Engineer: The target is adenylylsulfate kinase from Pseudomonadota.

Target sequence: MIIWITGMSGAGKTTIAKALLKILKPDLPQTILVDGDEVRTLFGNDLGYEESQRKKQIYRLQRIAKWLDASDMLVIVAALYSHPDLLNWNRQNFSKYFEVYVQASIGFLQERDSKGLYEGAKLGKINNVVGIDIPWHEPAKSDMKVDATLIENPTTIASRIKNLCAQMLTLEV

Starting binder: QDDEEDEEEYEKLFDRMKKDAKEFLKDEIKNEEELLKLLLEVFKILQKYNYDAEFFEFMIEQTQKELDELKQ

Folding the sequences together gives this model.
Amino acid sequence: MIIWITGMSGAGKTTIAKALLKILKPDLPQTILVDGDEVRTLFGNDLGYEESQRKKQIYRLQRIAKWLDASDMLVIVAALYSHPDLLNWNRQNFSKYFEVYVQASIGFLQERDSKGLYEGAKLGKINNVVGIDIPWHEPAKSDMKVDATLIENPTTIASRIKNLCAQMLTLEV
Amino acid sequence: QDDEEDEEEYEKLFDRMKKDAKEFLKDEIKNEEELLKLLLEVFKILQKYNYDAEFFEFMIEQTQKELDELKQ
């Protein structure tokens, strides 16, 4: 099964993904987190951040997730770049699939800007930032949407994800 | 005895995961050495974030063993 968590940089998707791993792992030891930034390091940072390269990165995440799913893992994916075609591929190709969109306005992300990413883009020091010079393709069909502006506890969000996908997780005992 | 049964089960799973990785990641890998290097790094990353130390310790050791055999 795949739980796919997507959102722009700084929206909180990795924090939510880690919280979800922590609450699922005790009852579902086959739970694995695949983080997009970790996968970039895995492949020697060979892919850039241009939109075409971001699509290739998602293609790579999809194949790793498919491989782990075929090995009976419960796979949590934290992925930044989103596109309708890529999300549709997920729905068609994973045995069980639950999609979480961590929504935040660009203004909210710019105010939080913990990585200096959006400021660097404004100053022309950083290019290829999703939501600035790369369009954000907002997910339209996610199973769950999280409003990041509410600044909720990540464990509370993770518990809500777990509850909404309980039938898929077979957590009845 | 239980340790031997666990190792046999892990070996079967390793062989299956390696075979499946060749299929699902065929566009990302060019040869057996690249496959084994990729598996080694994937298992190390997954071990870092996951609590099943025995499983990933076995997978890392088996992958390293096969990689060392290729370099002989």

Analyst: Every structure and every effect on binding here is a computed prediction, not a measurement.

Engineer: The first variant of the binder is Ala21Lys+Glu41Asp+Phe43Tyr. Ala21 rests against target Trp67 and Glu41 against target Leu42, while binder Phe43 has no stable contact. What happens?

Analyst: It is predicted to bind much more weakly, with no reliable placement on the target. A long, charged lysine may not fit where alanine meets the tryptophan, though any of the mutations could be responsible.

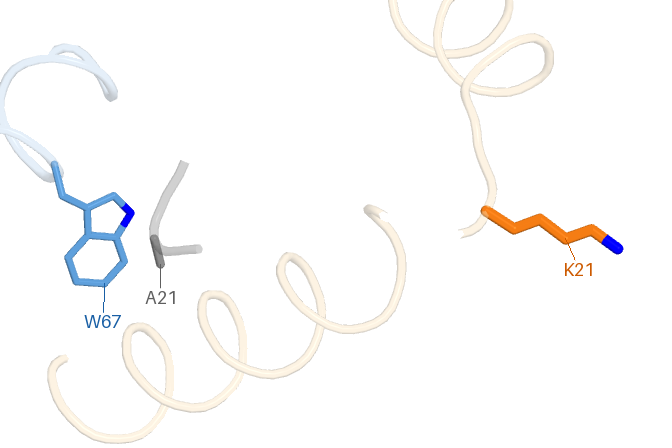
Ala21Lys beside target Trp67, overlaid on the parent's pose, with the old side chain gray, the new one orange and the target blue. In every panel, a dashed line is a polar contact in that particular model; only those that persist from model to model count as bonds in the text.

Engineer: And Ala21Gly+Glu28Leu+Tyr49Lys? Ala21 touches target Trp67, Glu28 meets target Phe43 and forms a salt bridge with Arg60, and Tyr49 hydrogen-bonds to target Glu38.

Analyst: Predicted binding is far weaker, again without a dependable pose. Glycine removes alanine's methyl group and tends to destabilize helices, and lysine lacks tyrosine's ring. Either could matter.

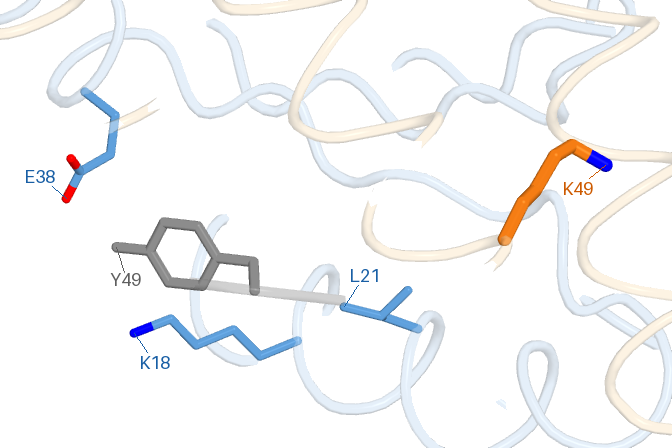
Tyr49Lys near target Lys18, Leu21 and Glu38, overlaid on the parent's pose.

Engineer: What about Leu25Glu+Val42Ile+Leu46Val? On the target, Leu25 contacts Arg63, Ile64 and Trp67, Val42 contacts Leu42 and Trp67, and Leu46 contacts Ile32.

Analyst: This variant is expected to bind much more weakly and has no convincing pose. Putting glutamate's charge against a largely hydrophobic patch is a plausible cause.

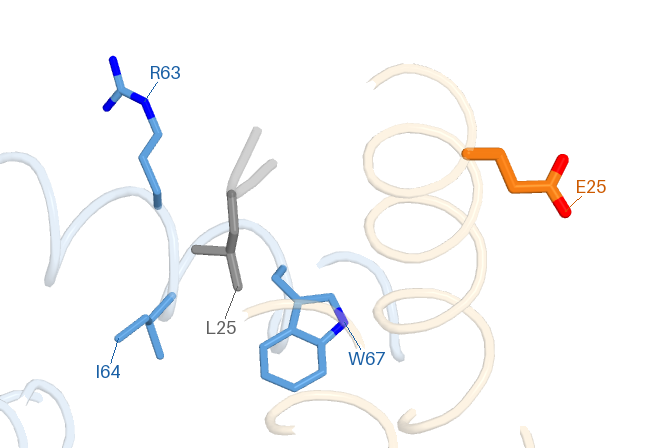
Leu25Glu with target Arg63, Ile64 and Trp67, overlaid on the parent's pose.

Engineer: Take Phe43Arg+Lys48Arg+Asn50Ile. Binder Phe43 has no lasting contact, Lys48 grazes target Glu38, and Asn50, in a loop, brushes the target around Lys25 and Ile32.

Analyst: It is predicted to bind more weakly. The binder shifts, none of the new side chains holds a contact, and binder Tyr51 leaves target Lys25. The loop may be sensitive to losing its asparagine.

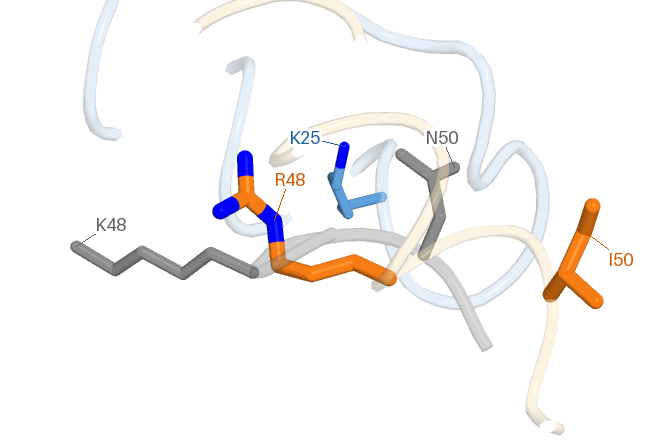
Asn50Ile and Lys48Arg with target Lys25, the parent overlaid on the new pose.

Engineer: How does Phe24Ser+Glu28Asp+Asn50Gln fare? Phe24 lies against target Lys66, Trp67 and Ala70, Glu28 pairs with target Arg60, and Asn50 makes only glancing contacts.

Analyst: Much weaker binding is predicted, and no trustworthy pose emerges. Serine and aspartate may be too short to reach the target helix, and both are poorer helix formers.

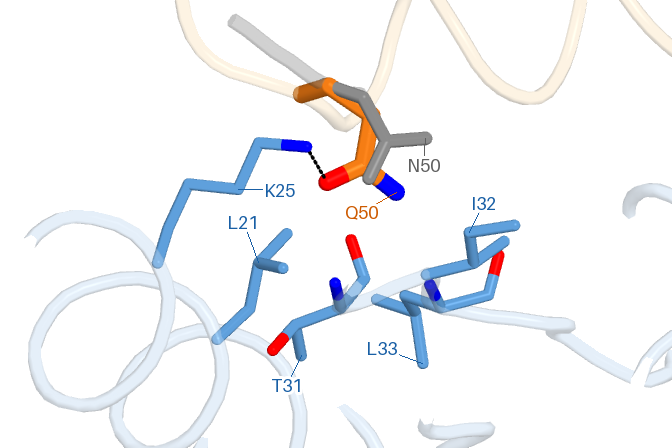
Asn50Gln near target Lys25, Thr31 and Ile32.

Engineer: Next is Arg16Lys+Leu39Met+Glu69Lys. Leu39 sits against target Trp67, and the other two have no consistent contact.

Analyst: This one is predicted to bind much more tightly and becomes the parent. Lys16 hydrogen-bonds to the backbone of target Ala70, Met39 stays on Trp67, and binder Phe43 joins it there. Lys69 makes no steady contact. Flexible methionine may let the binder settle around the tryptophan, but its share cannot be separated from the others'.

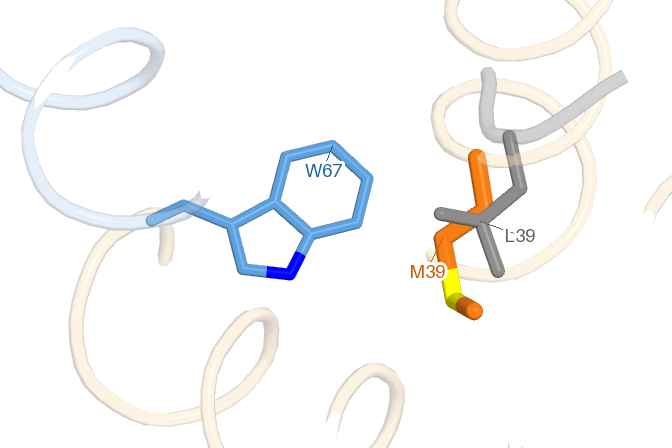
Leu39Met beside target Trp67.

Engineer: From that parent, what does Glu41Ile+Lys48Tyr+Tyr51Ile do? Glu41 touches target Leu42, Lys48 now has a salt bridge with target Glu38, and Tyr51 skims target Lys25.

Analyst: The prediction is weaker binding. Ile41 keeps target Leu42 and Ile51 reaches target Ile32, but Tyr48 cannot replace the salt bridge. Binder Asp27 also loses its hydrogen bond to target Tyr59. These polar losses may outweigh the added packing.

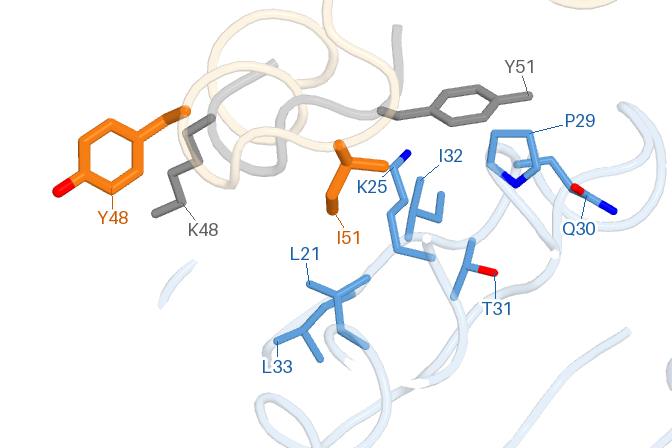
Tyr51Ile and Lys48Tyr, with target residues including Lys25 and Ile32.

Engineer: And Ile45Met+Tyr51Asp? Ile45 lies against target Glu38 and Leu42, while Tyr51 has just that faint contact with target Lys25.

Analyst: It is predicted to bind more tightly, so both mutations carry forward. Met45 keeps the same partners and Asp51 still only skims the lysine, so the contacts do not explain the gain. Aspartate's negative charge may suit that lysine's surroundings.

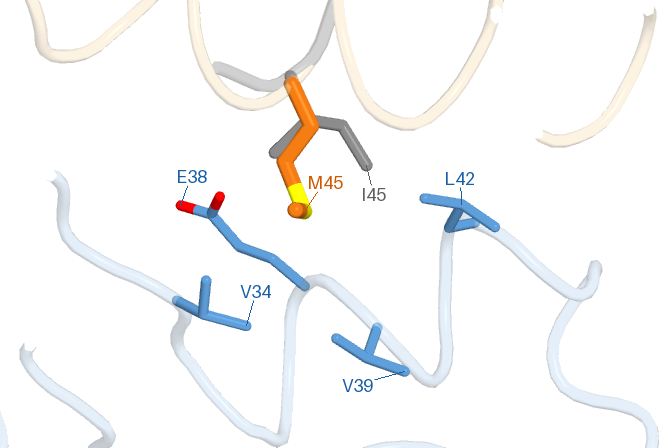
Ile45Met among target Val34, Glu38, Val39 and Leu42.

Engineer: Consider Ala21Arg+Val42Gln+Leu46Met. Ala21 and Val42 both touch target Trp67, Val42 also meets target Leu42, and Leu46 reaches target Ile32 and Leu68.

Analyst: The variant is expected to bind far more weakly, with no credible pose. Arginine and glutamine bring larger, polar groups to the tryptophan, probably disrupting close hydrophobic packing.

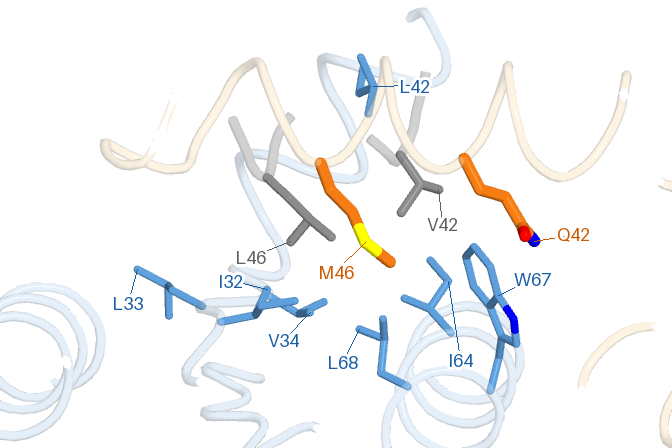
Leu46Met and Val42Gln near target Ile32, Leu42, Trp67 and Leu68.

Engineer: What of Glu28Ala+Phe43Met+Asn50Tyr? Glu28 contacts target Phe43 and Arg60, the binder's own Phe43 touches target Trp67, and Asn50 now hydrogen-bonds to target Lys25.

Analyst: Modelled binding is much weaker. Ala28 loses Arg60 and hardly reaches target Phe43, while Met43 stays on Trp67. Tyr50 finds target Gln30 and Ile32, but binder Tyr49 and Phe55 lose their packing on target Glu38 and Met73. The bulkier loop residue may displace its neighbors.

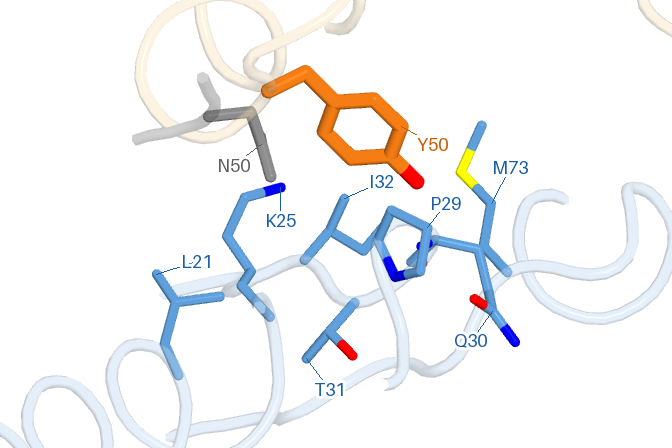
Asn50Tyr near target Lys25, Gln30 and Ile32.

Engineer: Then there is Ala21Pro+Phe24Met+Asn50Ala. On the target, Ala21 touches Trp67, Phe24 spans Lys66, Trp67 and Ala70, and Asn50 bonds to Lys25.

Analyst: It is predicted to bind much more weakly, in a shifted position. Pro21 still touches Trp67, Met24 keeps only Ala70, and Ala50 has no steady partner. Binder Met17 loses its backbone hydrogen bond to Trp67, which suggests proline distorts the first helix.

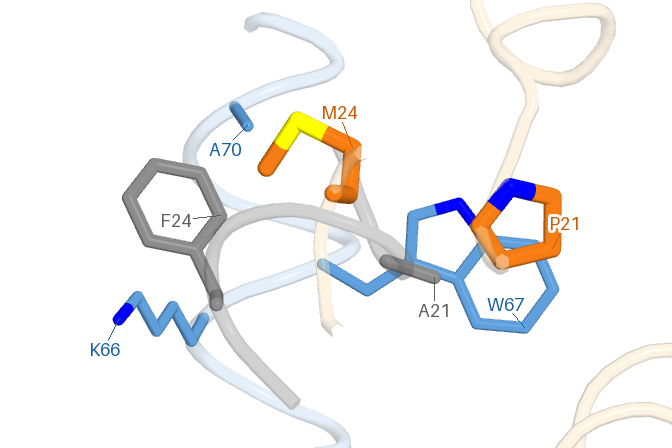
Phe24Met and Ala21Pro with target Lys66, Trp67 and Ala70, the parent overlaid on the new pose.

Engineer: How about Phe24Leu+Leu25Val+Glu41Arg? Phe24 covers that same patch, Leu25 meets target Arg63, Ile64 and Trp67, and Glu41 touches target Leu42.

Analyst: Weaker binding is predicted. Leu24 retains Lys66 and Trp67, and Arg41 adds a hydrogen bond to the backbone of target Leu42. Val25 loses all of leucine's contacts, probably because it is too short.

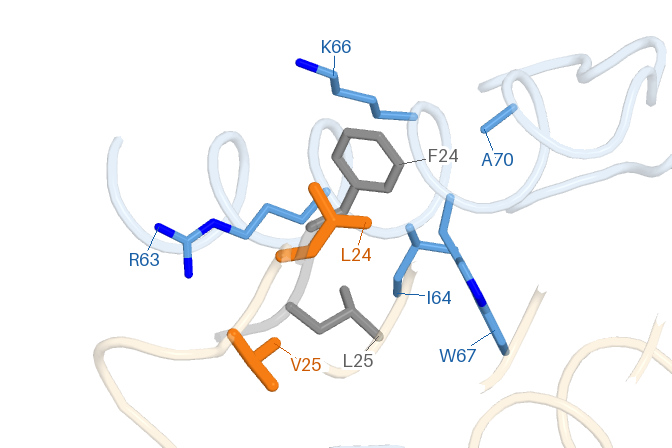
Phe24Leu and Leu25Val facing target Arg63, Ile64, Lys66, Trp67 and Ala70.

Engineer: And Met17Asn+Asp20Met+Leu46Ile? Met17 contacts target Trp67, Ser71 and Met73, Asp20 lightly brushes the target near Ala70, and Leu46 touches target Ile32 and Leu68.

Analyst: It is predicted to bind about as tightly as the parent, which stays. Asn17 gives up Met73 but adds a hydrogen bond to Trp67, Met20 rests on Ala70, and Ile46 keeps both partners. Gains and losses may cancel.

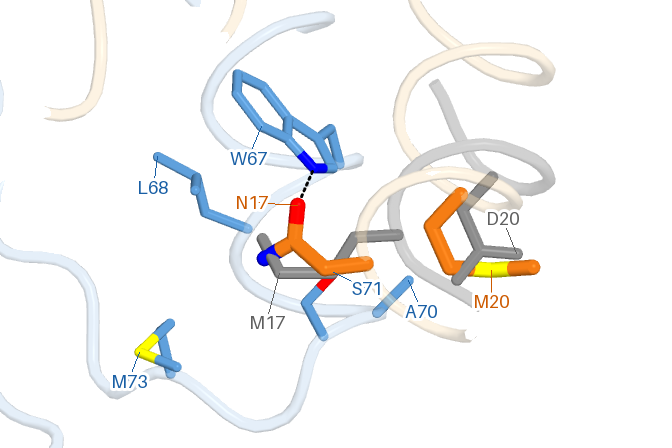
Met17Asn and Asp20Met near target Trp67, Ala70, Ser71 and Met73.

Engineer: What does Met17Leu+Ala21Met+Glu41Val do? Met17 and Ala21 both lie against target Trp67, and Glu41 against target Leu42.

Analyst: Binding is predicted to be far weaker, and the binder has no reliable placement. Every variant replacing Ala21 has fared this way, which suggests a snug fit for alanine, although other mutations always accompany it.

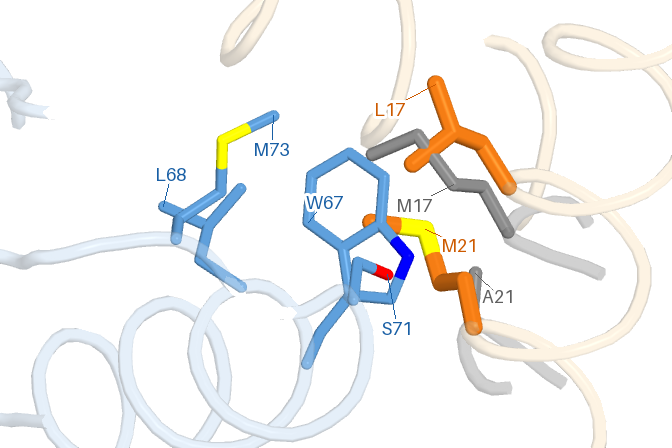
Met17Leu and Ala21Met beside target Trp67, Leu68, Ser71 and Met73.

Engineer: Now Glu8Lys+Phe24Glu+Glu28Leu. Glu8 has no stable contact, Phe24 lies on target Lys66, Trp67 and Ala70, and Glu28 touches target Phe43 and pairs with Arg60.

Analyst: This variant is predicted to bind more tightly and replaces the parent. Glu24 still lies against Lys66 and Trp67 and adds a salt bridge to Lys66. Leu28 trades its salt bridge for packing on target Tyr59, Arg60 and Arg63, while Lys8 has no steady partner. Charge pairing and leucine's fit along the arginine chains may both help. Glu28Leu also appears in the second variant, so its companions or the parent evidently matter.

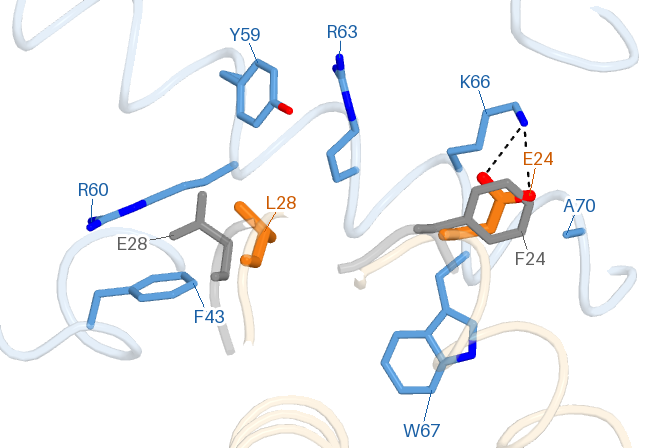
Phe24Glu and Glu28Leu with target residues including Tyr59, Arg60, Arg63, Lys66 and Trp67.

Engineer: Which design is best overall?

Analyst: That last variant, which carries Glu8Lys+Arg16Lys+Phe24Glu+Glu28Leu+Leu39Met+Ile45Met+Tyr51Asp+Glu69Lys. It is predicted to bind much more tightly than the starting binder, with a confidently modelled interface.

Final binder: QDDEEDEKEYEKLFDKMKKDAKEELKDLIKNEEELLKLMLEVFKMLQKYNDDAEFFEFMIEQTQKELDKLKQ

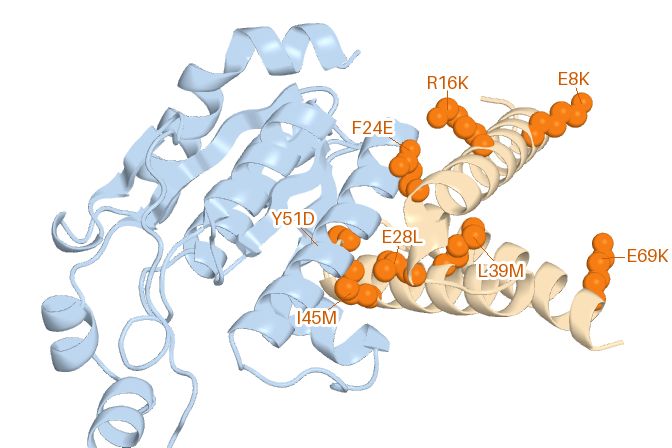
The whole final complex, with the target pale blue, the binder pale orange and side chains that differ from the start as orange spheres.

Engineer: So what does this target want from a binder?

Analyst: The predictions favor hydrophobic packing around target Trp67, supplied by binder Met17, Ala21, Leu25, Met39, Val42 and Phe43. Position 21 appears to need alanine's small size, and position 25 leucine's reach. Leucine or isoleucine at 46 covers target Ile32 and Leu68, Met45 covers target Glu38 and Leu42, and Leu28 lies along target Tyr59 and the nearby arginines.

Around that core they favor complementary polar groups: binder Lys16 with target Asp72, Glu24 with target Lys66, and Asp27 with target Tyr59. They disfavor replacing Ala21, putting charged or polar groups at 25 or 42, and very short side chains at 24 or 28. Variants replacing binder Glu41 or Asn50 also consistently have weaker predicted binding. Because the mutations come in groups, each of these preferences remains an inference.